# Fitting a nanobody to a phage tail assembly chaperone

A protein surface that combines exposed backbone, nonpolar side chains and charged groups poses a problem of compensation. A binder gains by shielding the nonpolar parts from water, but each polar group it buries needs a new partner. The target here, the phage XkdN-like tail assembly chaperone (TAC), presents such a surface across helices, a strand and a loop.

Target sequence: MSKTEIIGQATPEQIQEWKGKNGGVIFKITVTDKEEKKHVCYLRKPRRKDISAASVAARVDQLKFNETLMRQCWLGGDPEIRTDDDLFLAASGQVADIVEVAEAELEKL

Starting nanobody (VHH): QLQLVESGGGLVQAGGSLRLSCTASGFTLKMGWFRQGPGKEREFVASILVPGGRTNYADSVKGRFTISRDNAKNTLYLQMNSLKSEDTAVYYCAAVDEVVDFGSTDPESYDYWGKGTRVTVSS

Here is the predicted structure of the unmutated complex.
């Protein structure tokens, strides 16, 4: 028998509240630690100014791009995804995917 | 209500190739293929992010299967090469709605499903 613990999971009610306040689409980042526990957090869609702020921060330190973007767009979930080095690095690909979606949307405008 | 219609399944000999298609009735940010073999649970095969085209593959199909999408036709493809008997399954097209979990391969993270198309690989 196997158990999967999920840290940071939002309730359906919280998810509906976030969707209503943020234009319908929100993003979920899921990362798995060495003990096979899942950690989740939720971000709203980045806006132009969020990407700009993250880009400015990245000029000082490349790791600051993801940190700044996650902080700017944070809705809720497990804060260790931003602060624990292993979880933070594991989330990097998903943050990049979110940025790519947001940039594609901005180019259509 | 996003509708997904798969096609392209059939009988093929081991070592052969087959191309599956899935036409979507509307826009989605992530699409994927799952399969369910005889007596098995539904399992992840491949996914693609619609903007940008980033792909992900199950280890069992890497190098043999290619997922792609024709944005103009709202059509998802799965090119299956070097087919093995283990690839015999019903293949399902899936898509996400408003909560997009880019990192998940779980079927529960997908909101819309097609009815499936059967692939049989004979030896």
């Amino acid at each position: 028998m196997s158990k999967t613990e999920i840290i940071g999971q939002a309730t359906p009610e919280q998810i509906q509240e976030w969707k209503g306040k943020n234009g319908g689409v929100i993003f979920k980042i899921t990362v798995t630690d060495k003990e096979e526990k899942k950690h989740v957090c939720y971000l709203r869609k980045p806006r132009r100014k969020d990407i700009s702020a993250a880009s400015v921060a990245a000029r000082v330190d490349q790791l600051k791009f993801n940190e700044t973007l996650m902080r700017q767009c944070w809705l809720g979930g497990d804060p260790e995804i931003r602060t624990d080095d292993d979880l933070f690095l594991a989330a990097s690909g998903q943050v990049a995917d979110i940025v790519e979606v947001a940039e594609a949307e901005l180019e259509k405008l | 209500q996003l509708q997904l219609v798969e096609s392209g399944g059939g009988l093929v000999q081991a070592g052969g190739s087959l191309r599956l298609s899935c036409t979507a009735s509307g826009f989605t940010l992530k699409m994927g293929w799952f399969r369910q073999g005889p007596g098995k649970e539904r399992e992840f095969v491949a996914s693609i992010l619609v903007p940008g085209g980033r792909t992900n593959y199950a280890d069992s199909v890497k190098g043999r299967f290619t997922i792609s999408r024709d944005n103009a036709k709202n059509t998802l493809y799965l090119q299956m090469n070097s087919l093995k008997s283990e690839d015999t399954a019903v293949y399902y097209c899936a898509a996400v709605d408003e909560v997009v979990d880019f990192g998940s391969t779980d079927p529960e993270s997908y909101d819309y499903w097609g009815k499936g198309t059967r692939v049989t690989v004979s030896s």

Residues are numbered sequentially along each chain, without an antibody numbering scheme. All structures and binding outcomes are computational predictions, not measurements. Each candidate is compared with the parent sequence, the best design up to that point.

## F102D

Set against the parent sequence, the F102D variant is predicted to bind more weakly. Binder F102 rests against target F27, D97, I98 and V101, whereas the variant cannot be placed reliably. Aspartate probably sacrifices nonpolar packing while bringing a like charge toward target D97.

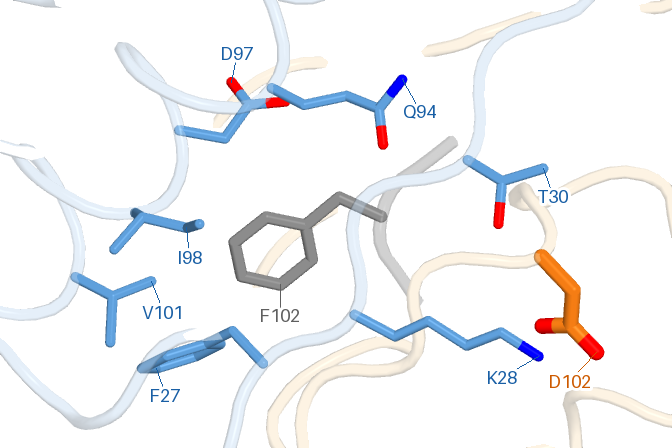
F102D overlaid on the parent pose near target F27, D97, I98 and V101, with the old side chain gray, the new one orange and target residues blue. The close-ups each come from a single predicted structure, whose polar contacts are dashed; the text follows the consensus of the predictions, so the two can differ.

## V100S

According to the prediction, V100S binds worse than the parent sequence. Binder V100 forms backbone hydrogen bonds with target I26 and K28 and leans on target F27. The variant's placement is uncertain, but serine offers less nonpolar surface and favors an extended strand less than valine does.

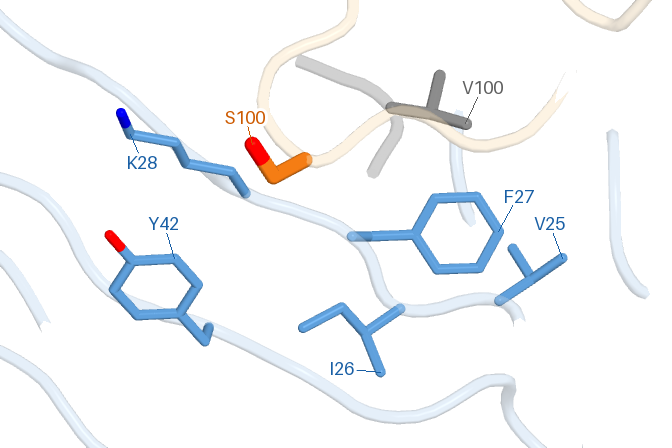
V100S overlaid on the parent pose beside target I26, F27 and K28.

## L29G + V100K

If L29G + V100K is introduced, binding is expected to weaken. Glycine removes the side chain that meets target V101, and lysine puts a charge beside target F27. No dependable pose emerges, and either mutation could be responsible.

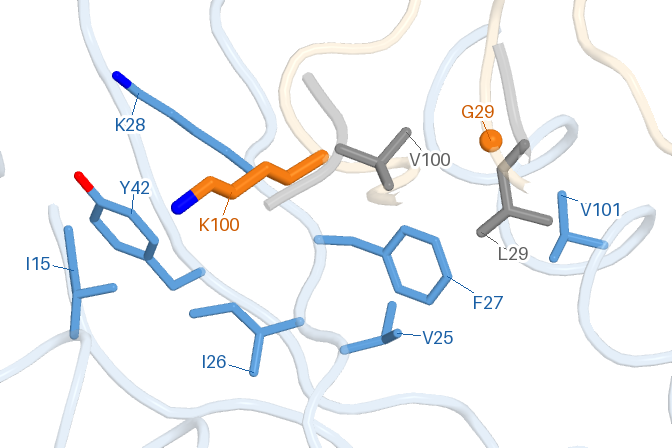
L29G + V100K overlaid on the parent pose near target I26, F27 and V101.

## G52K

Put simply, G52K leaves predicted binding about where it was. Binder G52 only grazes target E100. Lysine might pair with that acid, but the variant's pose is too uncertain to tell, and glycine stays.

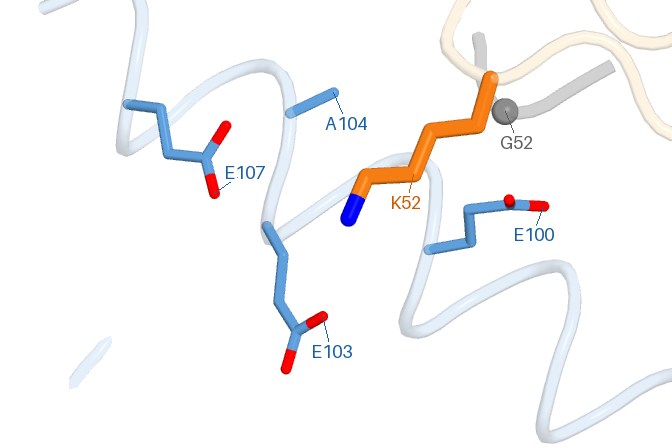
G52K near target E100, E103, A104 and E107.

## D97R + F102L

The computed effect of D97R + F102L is favorable. Binder D97 has no stable partner, while arginine brushes target G24 and V25. Binder L102 gives up target F27 and V101, keeps target D97 and I98, and adds packing with target Q94 and a backbone hydrogen bond with target K28.

Elsewhere, binder L29 gains target V25, and binder G103 loses its hydrogen bond to target Q94. Neither mutation can be credited alone, and both enter the parent sequence.

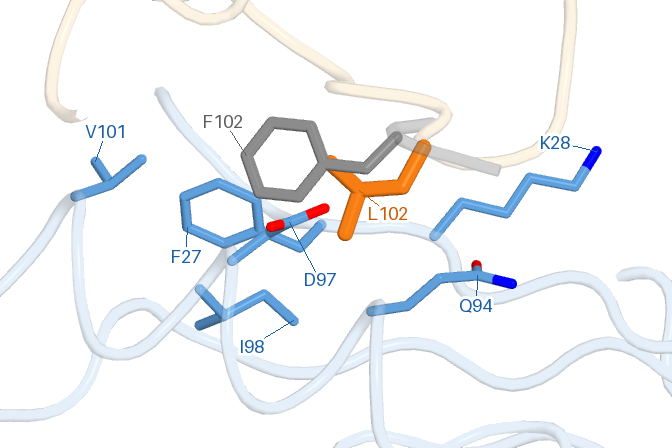
F102L among target F27, K28, Q94, D97, I98 and V101.

## V99I

V99I and the parent sequence bind about equally in the model. Isoleucine keeps valine's contact with target I26 and reaches target I15. Binder G103 regains its bond to target Q94, but binder P51 loses target V101. These changes may offset one another, and valine is retained.

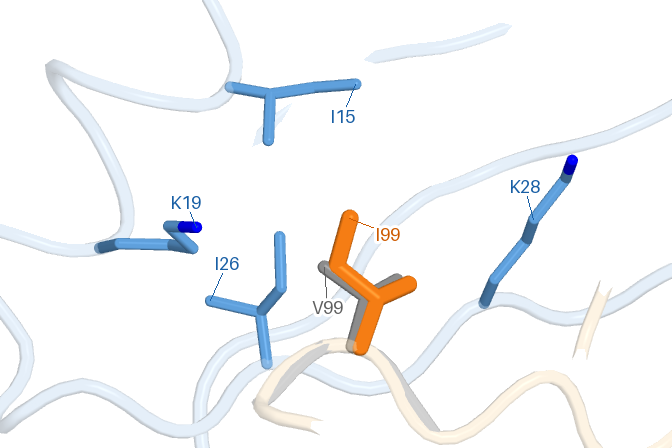
V99I near target I15, K19, I26 and K28.

## L29F

According to the prediction, L29F binds better than the parent sequence. Leucine touches target V25 and F27, and phenylalanine holds both while extending to target V101. The broader ring plausibly covers more of this nonpolar patch. L29F is carried forward.

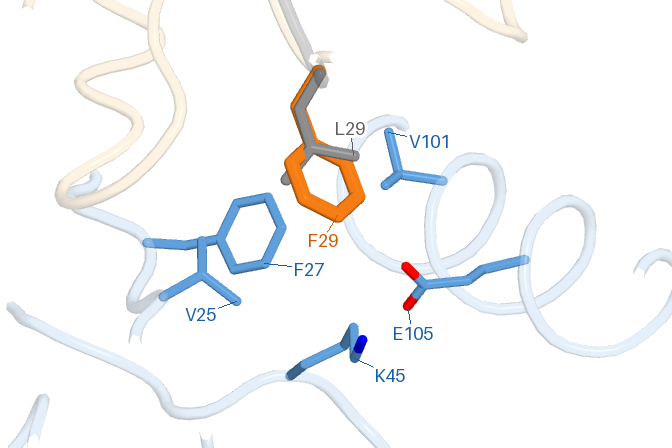
L29F beside target V25, F27 and V101.

## D101G

If D101G is introduced, predicted binding weakens greatly. Binder D101 lies against target K28 and forms a salt bridge with it. Glycine removes that charge pair and may loosen the loop, which could explain why the variant has no well-defined pose.

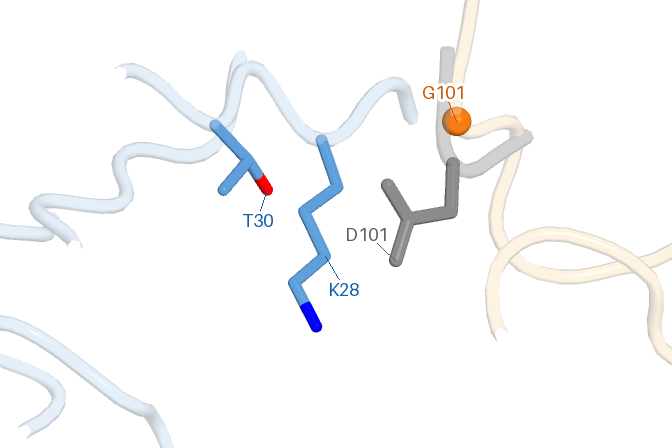
D101G beside target K28 and T30.

## P51M + V99R

In short, P51M + V99R makes the modelled binder hold far less tightly. Binder P51 contacts target V101 and A104, and binder V99 contacts target I26. The variant cannot be positioned with confidence. Losing proline's rigidity or placing a charge against a nonpolar residue could each contribute.

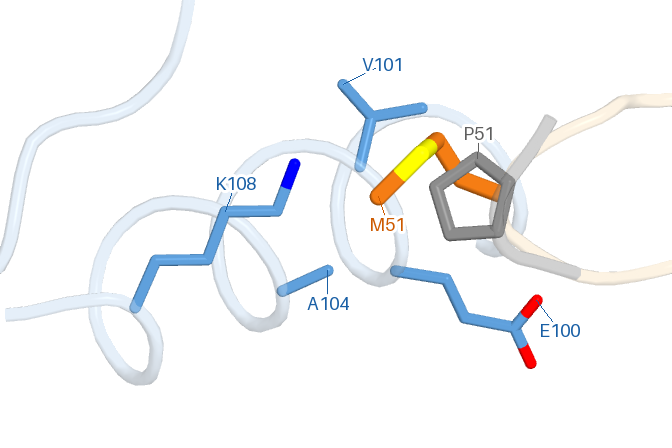
P51M near target E100, V101, A104 and K108.

## V99I with F29 present

The predicted effect of V99I is now favorable, and the mutation is kept. Where valine meets target I26, isoleucine meets target I15 and K28. Binder L102 gains target V101 but loses target Q94 and its backbone bond to target K28, while binder R54 stops packing against target D97.

Only L29F separates this candidate from the earlier V99I variant. A mutation's value can thus depend on its background, although the contacts do not show why.

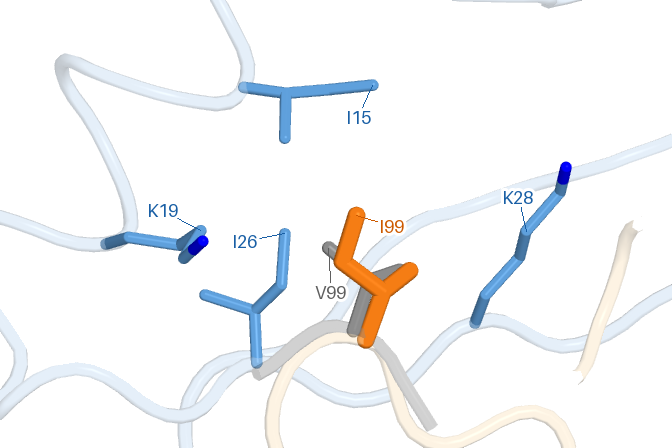
V99I in the F29 background, near target I15, K19, I26 and K28.

## V100A

Compared with the parent sequence, V100A is predicted to bind far more weakly. Alanine preserves the backbone bonds to target I26 and K28 and still touches target F27. Binder F29 loses target F27 and binder F27 loses target E105, though binder I99 and L102 gain contacts. These shifts hardly explain so large a drop. Valine's branched side chain may help to hold the strand in shape.

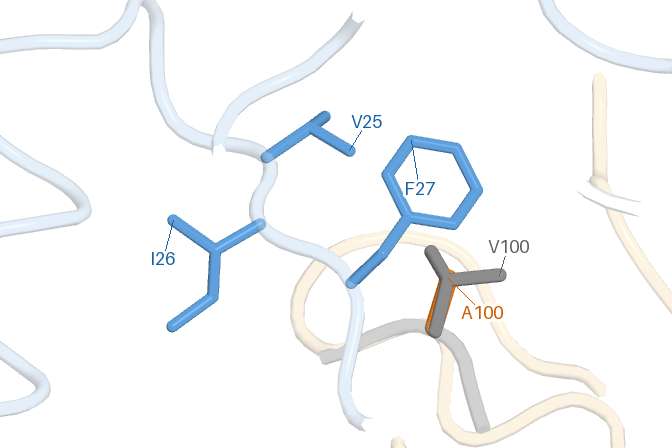
V100A beside target V25, I26 and F27.

## R97K

The prediction has R97K binding worse than the parent sequence. Arginine lightly touches target V25, whereas lysine finds no lasting contact. Other contacts rearrange, with binder F29 again leaving target F27. Since both residues are positive, arginine's length or shape may matter.

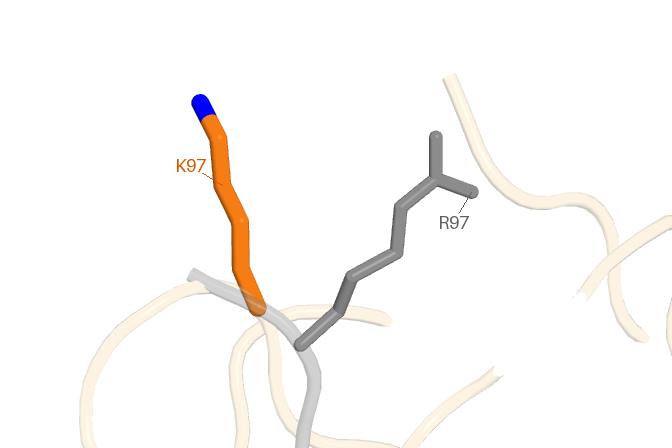
R97K with the parent binder overlaid on the new pose and no target residue close enough to draw.

## L49V + I99P

With L49V + I99P introduced, binding is expected to fall sharply. Binder L49 rests on target D97, and binder I99 on target I15 and K28, but the variant has no trustworthy pose. Proline may distort the segment that pairs with the target backbone, though shortening residue 49 could also contribute.

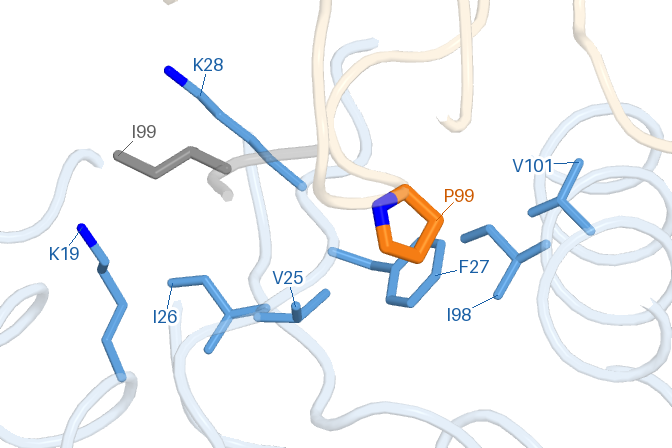
I99P overlaid on the parent pose near target I26, F27 and K28.

## R97V + E98F

Put simply, R97V + E98F gives a much weaker predicted grip. Valine only skims target G24 and V25. Phenylalanine keeps glutamate's packing against target K19 and its backbone bond to target I26, but forfeits the salt bridge to that lysine. Binder D101 trades its hydrogen bond to target T30 for a salt bridge with target K28. The mutations' separate costs are unknown.

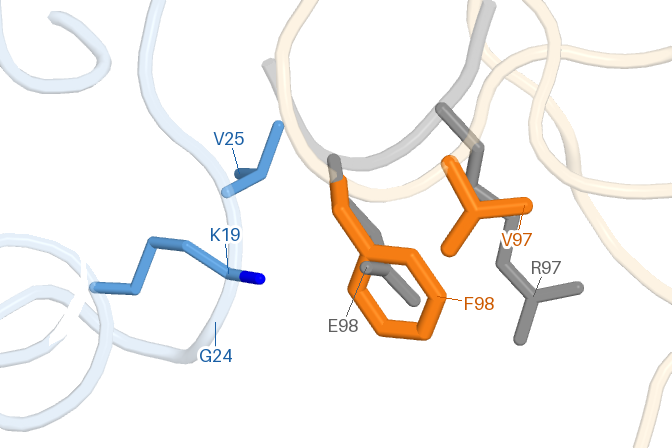
R97V + E98F near target K19, G24 and V25.

## E98L + G103Q

The computed effect of E98L + G103Q is roughly neutral, so neither is adopted. Leucine also loses the salt bridge to target K19 while keeping the packing and backbone bond. Glutamine settles against target Q94, which glycine scarcely reaches. The salt bridge may be dispensable, or new contacts may compensate for it.

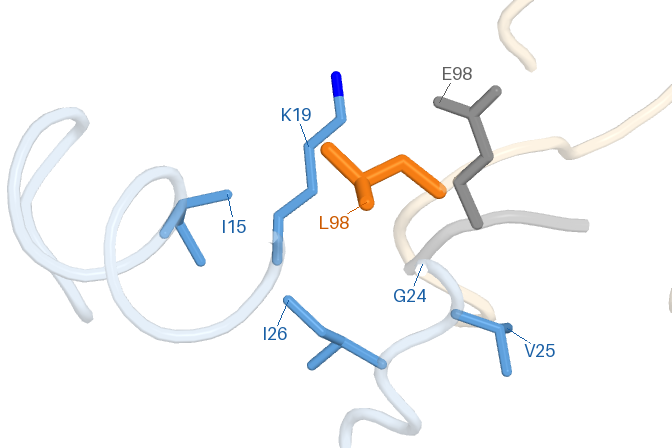
E98L near target K19, G24, V25 and I26.

## L102F + G103S

Against the parent sequence, L102F + G103S is predicted to bind more tightly. The restored phenylalanine keeps target D97 and I98 and exchanges target V101 for target F27. Serine turns a glancing contact with target Q94 into packing and a hydrogen bond.

Binder G52 also gains a backbone hydrogen bond to target E100, while binder F29 loses target F27 and E105. Aromatic packing and the added polar contacts may both help. The pair is carried forward.

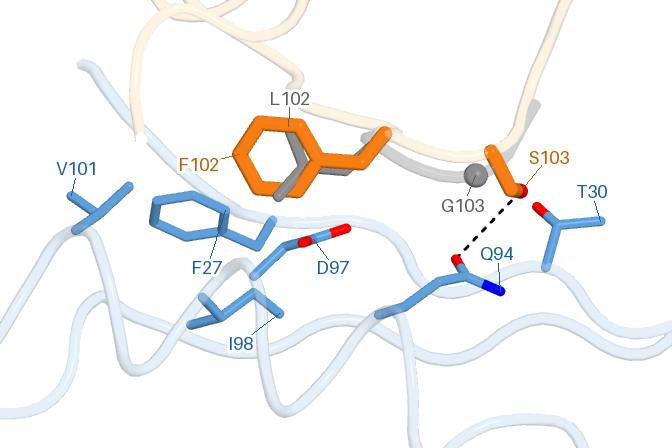
L102F + G103S among target F27, Q94, D97, I98 and V101.

## I99M

According to the prediction, I99M binds worse than the parent sequence. Isoleucine contacts target I15, K19 and I26. Methionine drops target K19 and adds target K28 and Y42. Its longer reach may fail to repay its greater flexibility and the loss of branching near the backbone.

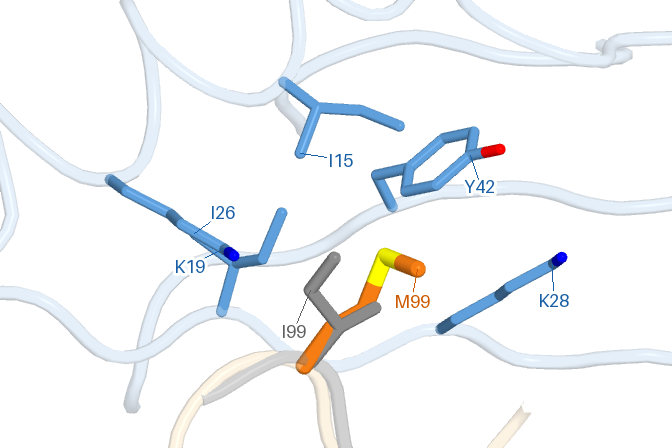
I99M among target I15, K19, I26, K28 and Y42.

## The resulting design

The best design overall carries L29F + D97R + V99I + G103S, with F102 restored. It is predicted to bind far better than the start, through a confidently modelled interface.

Final sequence: QLQLVESGGGLVQAGGSLRLSCTASGFTFKMGWFRQGPGKEREFVASILVPGGRTNYADSVKGRFTISRDNAKNTLYLQMNSLKSEDTAVYYCAAVREIVDFSSTDPESYDYWGKGTRVTVSS

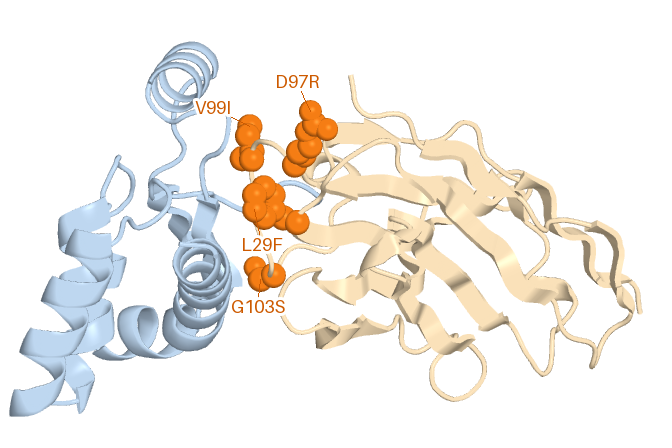
The whole complex, with the target pale blue, the binder pale orange and side chains that differ from the start as orange spheres.

## What this target wants from a binder

The predictions favor an extended segment in which binder residues 98 and 100 pair with the backbone of target I26 and K28. Branched nonpolar side chains suit it, with isoleucine at 99 and valine at 100, followed by aspartate at 101 facing target K28 and T30.

Around this segment, they favor binder F29 against target V25 and V101. Binder F102 against target F27 and I98 is favored together with binder S103, which bonds to target Q94. Arginine is preferred to lysine at binder position 97, while the need for binder E98's salt bridge remains unsettled.

The predictions argue against small, polar or charged residues at binder position 100, glycine at 101, aspartate at 102 and methionine at 99. Proline and arginine at 99 are also suspect, although each appears only alongside another mutation.